Tuning a nanobody against a core-binding domain protein from Sulfurimonas

The target was a core-binding (CB) domain-containing protein from the bacterium Sulfurimonas, and the sequence used may be just one domain of it. The site was a mostly helical surface with adjoining loops, mixing acidic and hydrophobic side chains. The binder was a 116-residue nanobody, numbered here sequentially along its chain.

Target sequence: MKINDKQNELRIWIDKIGLKQKHFAELYAMDLYHDPSEDDIRIFYEKFKGHMKRNTTKIAVIERYLNFLFTLDEFKDAGYVKPKFYFNNKLSKSFIQKMSDITQDN

Starting nanobody: QVQLVESGGGLVQPGGRLRLSCAASGFTYSIGPAQWYRQSPGTERELVAAIRRLGDSTDYGDSVKGRFTISRDNAKTTVYLEMNSLKPEDTATYYCSARKGLTKYWGRGTQVTVSS

Structure prediction before any mutation:
Amino acid sequence: MKINDKQNELRIWIDKIGLKQKHFAELYAMDLYHDPSEDDIRIFYEKFKGHMKRNTTKIAVIERYLNFLFTLDEFKDAGYVKPKFYFNNKLSKSFIQKMSDITQDN
Amino acid sequence: QVQLVESGGGLVQPGGRLRLSCAASGFTYSIGPAQWYRQSPGTERELVAAIRRLGDSTDYGDSVKGRFTISRDNAKTTVYLEMNSLKPEDTATYYCSARKGLTKYWGRGTQVTVSS
């Protein structure tokens, strides 16, 4: 699957659960960092916009965003169930803990 | 309507242990990412421990790493801090914080005093 297809899939899911992309990125930043400042959240949102725009973004970055999306209360409130393909053991707790390094791309 | 209430503080001897609880009420769903902070008089509030929304990642301040454990029970909307090998330097008011969406909520704190 090409990176543009993954980026479009993420855009579609964010919209389907009733969020704006900015709000999604803010939720992600708040869960990823201990106690982010408003500046930290703003800087992360710029990084997120870059990840969604560039065709050089690693697929793993977008997959990490998707897996986070599937855990949100907004996703559950909309009545969706996480697709079996995205809910597999390849995304272990230790892998999720390492995802902060990926957000430093670019 | 959203409230965080800490409990489990008290007076304990050096080398002792305590377990703090932070019960959330007024949530219709699980609470978001949560943290424990502490503050002694005349000092800045410092981060003690943090836990992600699903409990799959934790982090600790250097002075408590290896002695304190943060955990959560999302079915009970409660966050815990297990404190072992307590030292006089751990004496502080301990605060729970957690997010619902983008909004950060704070408890009023619970006192921990480590003294012989």
């Amino acid at each position: 699957m090409k990176i543009n297809d993954k980026q479009n899939e993420l855009r579609i899911w964010i919209d389907k659960i009733g969020l704006k992309q900015k709000h999604f990125a803010e939720l992600y930043a708040m869960d990823l960092y201990h106690d982010p400042s408003e500046d930290d959240i703003r800087i992360f949102y710029e990084k997120f916009k870059g990840h969604m725009k560039r065709n050089t973004t690693k697929i793993a970055v977008i997959e990490r965003y998707l897996n986070f999306l599937f855990t949100l209360d907004e996703f559950k409130d909309a009545g969706y169930v996480k697709p079996k393909f995205y809910f597999n053991n390849k995304l272990s707790k230790s892998f999720i803990q390492k995802m902060s390094d990926i957000t430093q791309d670019n | 309507q959203v409230q965080l209430v800490e409990s489990g503080g008290g007076l304990v001897q050096p080398g002792g242990r305590l377990r703090l609880s932070c019960a959330a009420s007024g949530f219709t769903y699980s609470i978001g990412p949560a943290q424990w902070y502490r503050q002694s008089p005349g000092t800045e509030r410092e981060l003690v421990a943090a836990i992600r929304r699903l409990g799959d990642s934790t982090d600790y301040g250097d002075s408590v790493k290896g002695r304190f454990t943060i955990s959560r029970d999302n079915a009970k909307t409660t966050v815990y801090l297990e404190m072992n090998s307590l030292k006089p330097e751990d004496t502080a008011t301990y605060y729970c914080s957690a997010r619902k969406g983008l909004t950060k909520y704070w408890g009023r704190g619970t006192q921990v005093t480590v003294s012989s």

All structures and outcomes here came from computational prediction, not measurement, and may not reflect real binding.

At the start, the nanobody's CDR1 loop reached target Asp31, Asp73 and Asp77, while CDR2 lay along target Asp31, Leu32, His34, Thr71 and Leu72. In CDR3, Leu102 rested against target His23, Glu26, Leu27 and Met30, and Lys104 formed a salt bridge with target Asp35. Each trial mutated the best design so far, the incumbent, and was compared with it.

The first trial was p.Arg52Tyr, in CDR2. Predicted affinity for the target worsened sharply. Arg52 had hydrogen-bonded to the backbone of target Asp31 and lain against Asp31 and Leu32. The variant could not be placed reliably, so its contacts were unknown, but a rigid, neutral ring may be a poor substitute for a flexible, positive chain beside an aspartate.

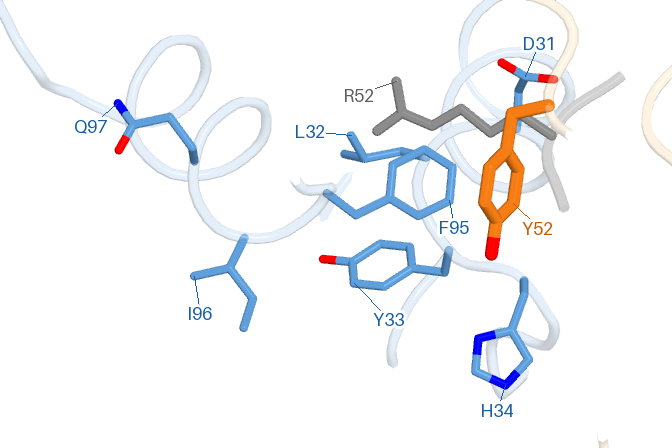
Close-up of p.Arg52Tyr with target Asp31, Leu32 and His34, showing the old side chain in gray, the new one in orange and target residues in blue. Each close-up shows one of several predicted models, with close polar atoms joined by dashes; the text counts only contacts that most of the models share.

The p.Leu54Phe variant, set against the incumbent, was predicted to be a weaker binder. Leu54, in CDR2, had touched target Thr71. With phenylalanine there was no trustworthy binding position to inspect. The larger, flatter side chain perhaps did not fit where leucine had.

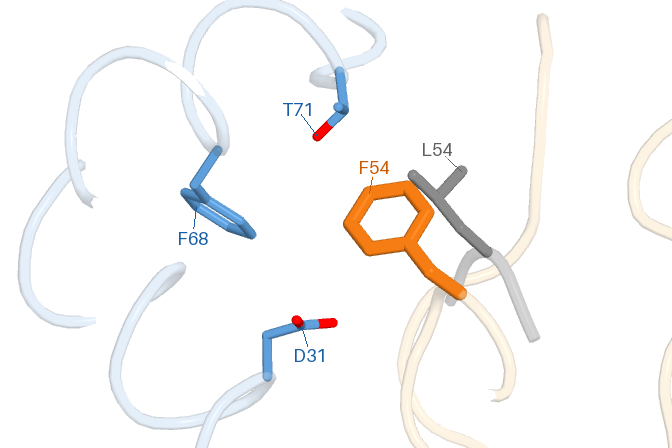
Close-up of p.Leu54Phe with target Asp31, Phe68 and Thr71.

For p.Ala50Leu, also in CDR2, the predicted verdict was an equivalent binder. Leucine met target His34 just as alanine had. Nearby, framework Tyr37 gained a hydrogen bond to that histidine, while binder Asp59 lost touch with it. There seemed to be room for a bigger nonpolar group, but no net reward, and the starting design stayed.

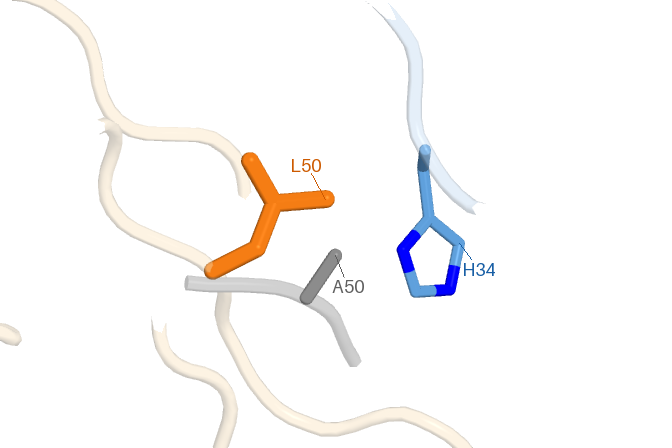
Close-up of p.Ala50Leu with target His34.

Next came p.Asp56Glu, and predicted affinity was maintained. Asp56, in CDR2, had made no steady contact with the target. The longer glutamate brought its negative charge close to target Asp31, while binder Arg52 gained a salt bridge to that same residue. Repulsion and attraction may have roughly cancelled, and the mutation was not kept.

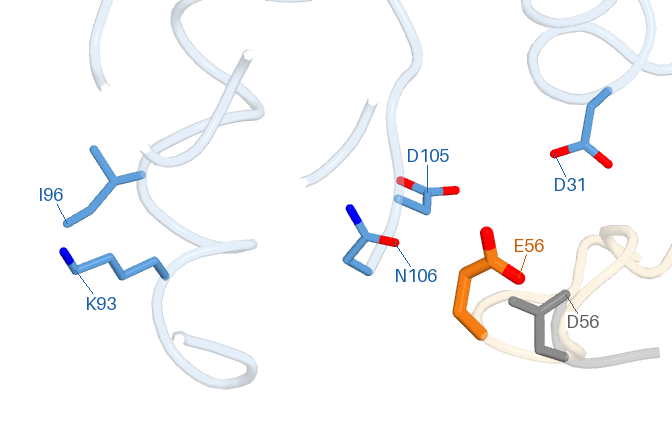
Close-up of p.Asp56Glu with target residues including Asp31, Lys93 and Ile96.

Set against the incumbent, p.Tyr29Leu/p.Asp59Tyr was expected to bind about equally well. In CDR1, Tyr29 had lain against target Asp73 and Asp77 and hydrogen-bonded to the latter. Leucine, with no hydroxyl, kept only the Asp73 contact. In CDR2, Tyr59 touched target His34 as the aspartate had. Either both changes mattered little or one offset the other, and neither was carried forward.

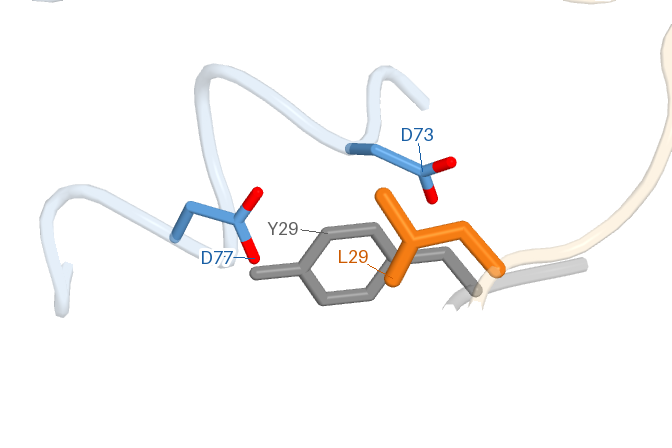
Close-up of p.Tyr29Leu with target Asp73 and Asp77.

The verdict on p.Ala50Pro/p.Arg52Lys was a binder of equivalent predicted strength. Proline preserved the contact with target His34. Lysine still lay along target Asp31 and Leu32, but lacked arginine's hydrogen bond to the backbone and sat near the like charge of target Arg64. Together with the tyrosine result, this suggested that position 52 suits a long, flexible, positive side chain. The incumbent stood.

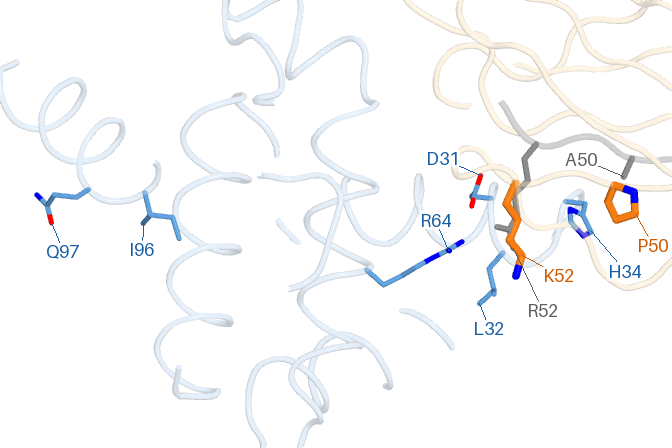
Close-up of p.Ala50Pro/p.Arg52Lys with target Asp31, Leu32, His34 and Arg64.

With p.Arg99Ile, in CDR3, computed affinity held level. Both side chains rested against target Met30, so a positive charge was apparently unnecessary beside this nonpolar residue. Elsewhere, binder Tyr37 let go of target Asp35 and binder Arg52 lost its hydrogen bond to target Asp31. Arginine stayed at position 99.

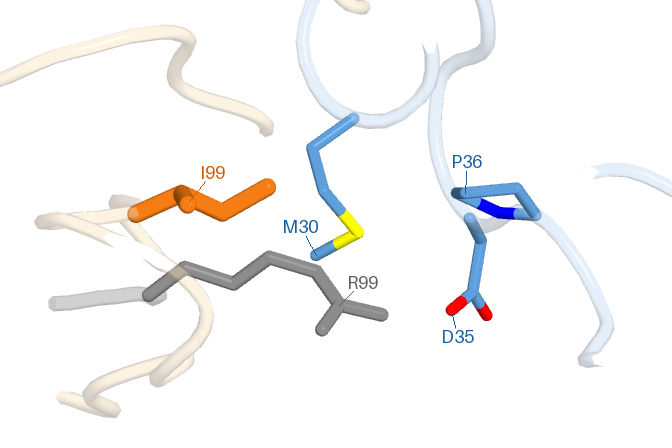
Close-up of p.Arg99Ile with target Met30, Asp35 and Pro36.

The p.Tyr29Ile/p.Ser57Asn variant was modelled as a weaker binder than the incumbent. Isoleucine could not supply Tyr29's hydrogen bond to target Asp77, while Ser57, in CDR2, had no stable contact to lose. Yet leucine had given up that same bond with no overall cost. With two mutations and an uncertain binding position, the cause remained open.

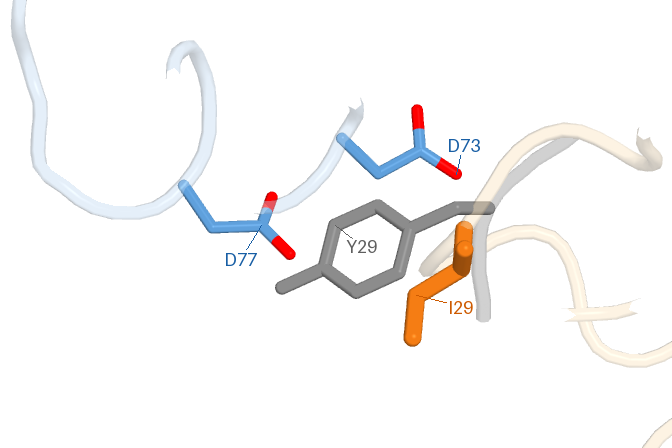
Close-up of p.Tyr29Ile with target Asp73 and Asp77.

For p.Arg53Gln/p.Asp56Gly, both in CDR2, the predicted verdict was an improved binder. Like arginine, Gln53 hydrogen-bonded to the side chain and backbone of target Thr71, and its own backbone still bonded to target Asp31. It now leaned on Thr71 instead of Leu72. Gly56 made no steady contact, but its neighbor Leu54 left Thr71 for target Asn67 and Phe68 and gained a backbone hydrogen bond to Asp31.

A shorter side chain at 53, or added flexibility and one less negative charge at 56, might have let the loop settle. The trial could not separate these effects, and both mutations went into the new incumbent.

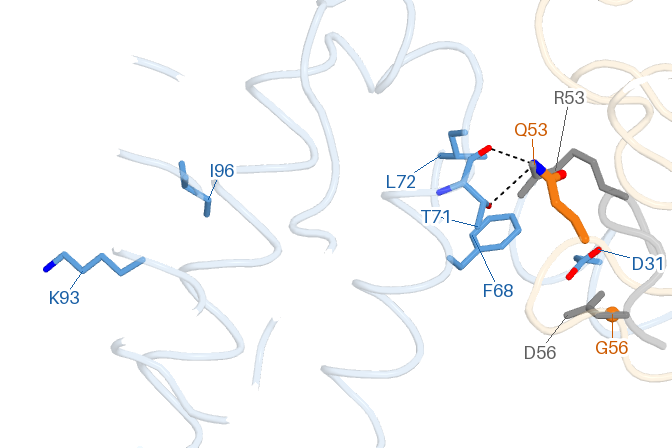
Close-up of p.Arg53Gln/p.Asp56Gly with target Asp31, Phe68, Thr71 and Leu72.

On that background came p.Ala50Ser, and predicted affinity worsened. Serine still touched target His34. Binder Arg52 gained a salt bridge to target Asp31 but lost a hydrogen bond to the backbone of Leu32, and binder Gln53 no longer nestled against target Thr71. These trades did not clearly explain the drop. Since alanine, leucine and proline had all been tolerated, the position may prefer a nonpolar group.

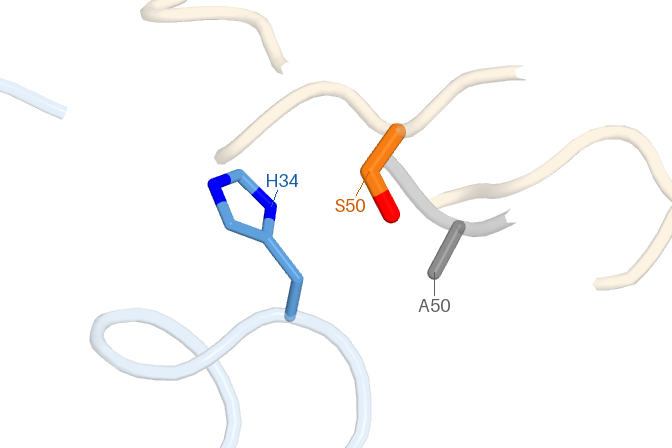
Close-up of p.Ala50Ser with target His34.

Compared with the incumbent, p.Tyr29Glu/p.Pro33Tyr was predicted to bind more weakly. Tyr29 had by now spanned target Asp73, Lys76 and Asp77, whereas glutamate kept only a salt bridge to Lys76. Also in CDR1, Pro33 had just grazed target Asp31, and tyrosine there reached both Asp31 and His34. Placing an acid near two aspartates could have been costly, as could losing proline's hold on the loop's shape.

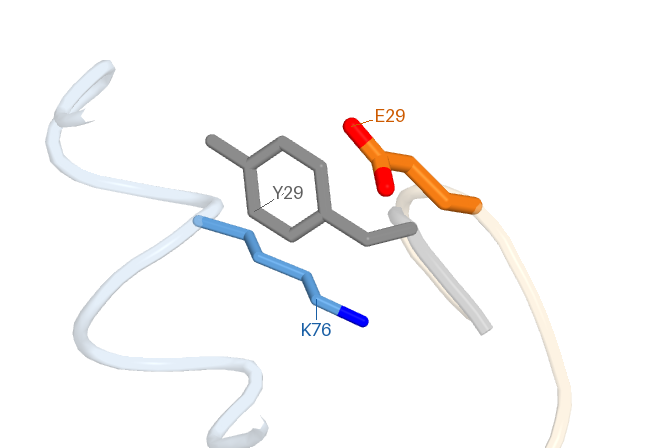
Close-up of p.Tyr29Glu with target Lys76, with the old binder laid onto the new pose.

The verdict on p.Arg99Trp was a binder of improved predicted strength. In the incumbent, Arg99 had touched target Met30 and hydrogen-bonded to the backbone of His34. Tryptophan did both, and binder Pro33 regained its contact with target Asp31. A broad ring probably covered the methionine better than arginine or isoleucine could, while still offering a hydrogen bond donor. Trp99 joined the incumbent.

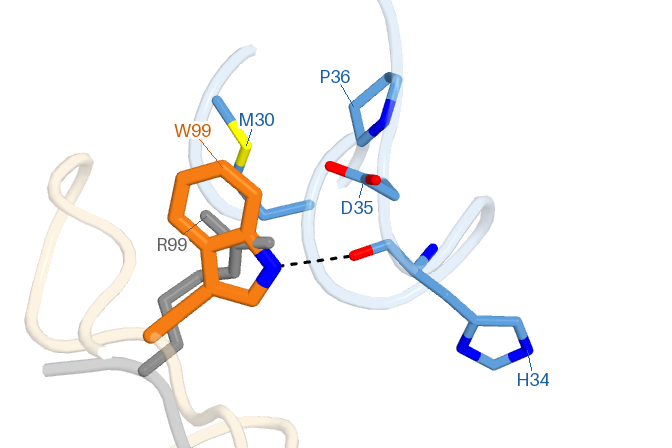
Close-up of p.Arg99Trp with target Met30, His34, Asp35 and Pro36.

With p.Gln53His, computed affinity fell steeply. Gln53 had hydrogen-bonded to target Thr71 and, through its backbone, to Asp31. The histidine variant gave no dependable picture of the complex. Its stiff ring may have been unable to fit a space that the more flexible arginine and glutamine had occupied.

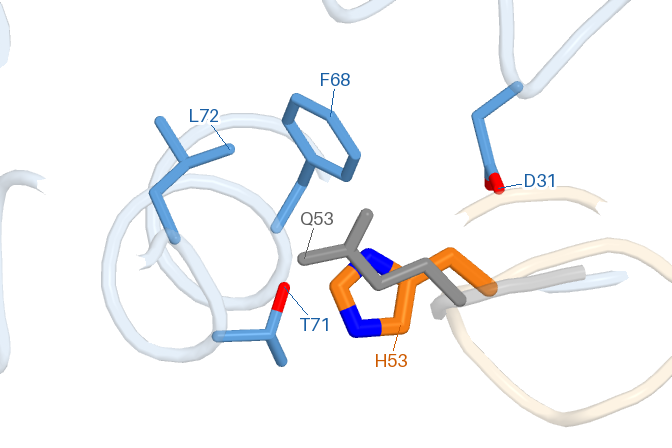
Close-up of p.Gln53His with target Asp31, Phe68, Thr71 and Leu72.

The p.Tyr29Trp/p.Gly101Thr variant, set against the incumbent, was expected to be a much weaker binder. Tryptophan touched only target Asp73, giving up tyrosine's contacts with Lys76 and Asp77. In CDR3, Gly101 had brushed target Leu27, and threonine made only glancing contact with Leu27 and Glu74. The bulkier ring may have fitted badly, or CDR3 may have needed glycine's flexibility.

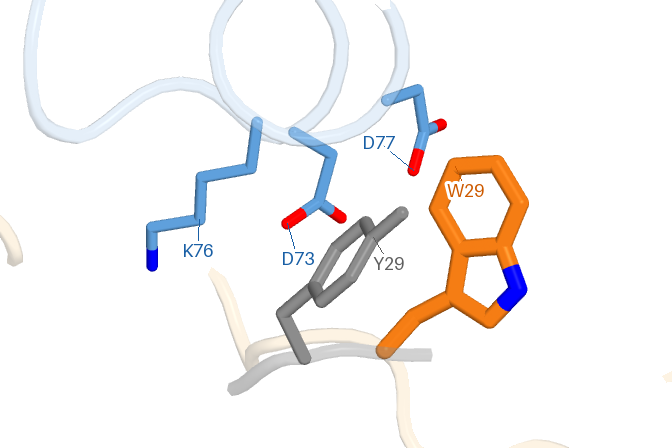
Close-up of p.Tyr29Trp with target Asp73, Lys76 and Asp77.

For p.Gln53Leu, the predicted verdict was an improved binder. Leucine gave up glutamine's hydrogen bonds to target Thr71, kept the backbone bond to Asp31 and settled against Phe68. Binder Leu54 also reached target Tyr28, and binder Arg52 returned to target Leu32, although Tyr37 lost its hydrogen bond to target Asp35. Burying a nonpolar side chain against an aromatic ring seemed to be worth more than the polar contacts it replaced. Leu53 was carried forward.

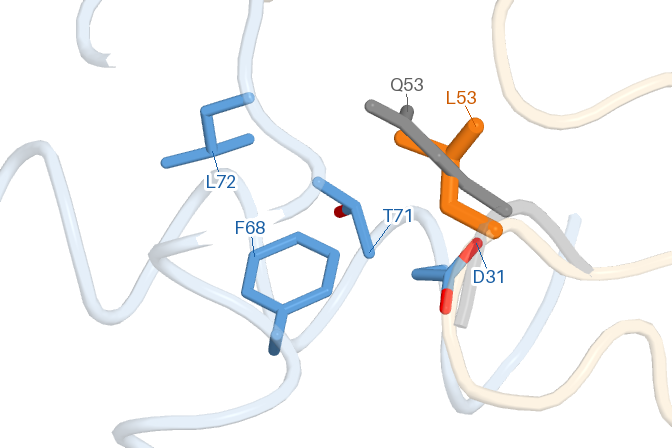
Close-up of p.Gln53Leu with target Asp31, Phe68, Thr71 and Leu72.

Then came p.Pro33Ile, and predicted affinity dropped sharply. Pro33 had sat against target Asp31, and the isoleucine variant could not be positioned with any certainty. Proline may have been shaping CDR1, or the spot may have had little room for a larger side chain. Either would fit the earlier variant containing Tyr33.

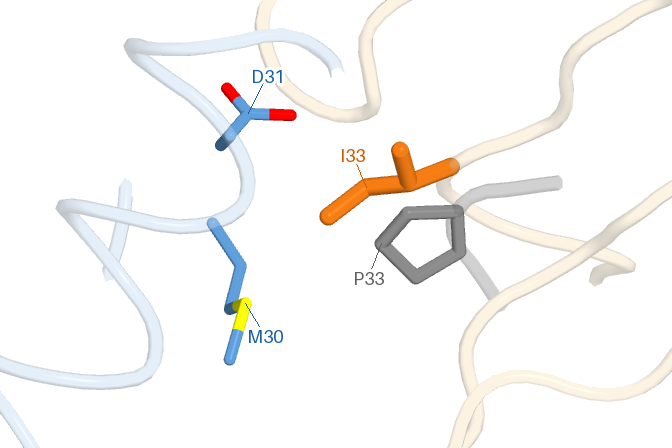
Close-up of p.Pro33Ile with target Met30 and Asp31.

The best design overall differed from the start by p.Arg53Leu/p.Asp56Gly/p.Arg99Trp. It was predicted to bind far better than the starting nanobody, with a confidently modelled interface.

Final nanobody: QVQLVESGGGLVQPGGRLRLSCAASGFTYSIGPAQWYRQSPGTERELVAAIRLLGGSTDYGDSVKGRFTISRDNAKTTVYLEMNSLKPEDTATYYCSAWKGLTKYWGRGTQVTVSS

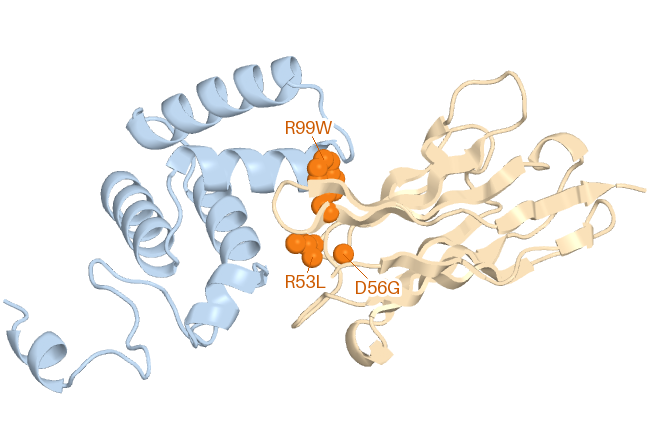
The whole final complex, with the target in pale blue, the binder in pale orange and the side chains that differ from the start as orange spheres.

For this target, the predictions favored nonpolar cover for its hydrophobic patches, with hydrogen bonds to and from backbone around Asp31 to His34. In CDR2, that meant leucines at 53 and 54 against target Phe68, Tyr28 and Asn67, a long positive side chain at 52 along target Asp31 and Leu32, and a nonpolar residue at 50 beside target His34. Gly56 belonged to the best design but was never tested alone. In CDR3, they favored tryptophan at 99 over target Met30. Binder Leu102 and the salt bridge from Lys104 to target Asp35 remained part of the interface, though neither was varied. In CDR1, they supported keeping Pro33, and no variant that replaced Tyr29, at target Asp73, Lys76 and Asp77, came out ahead.

The predictions argued against the aromatic rings tried at binder positions 52, 53 and 54, serine at 50 and bulkier replacements for Pro33. Glutamate or tryptophan at 29 also looked unpromising, although each shared its result with a second mutation.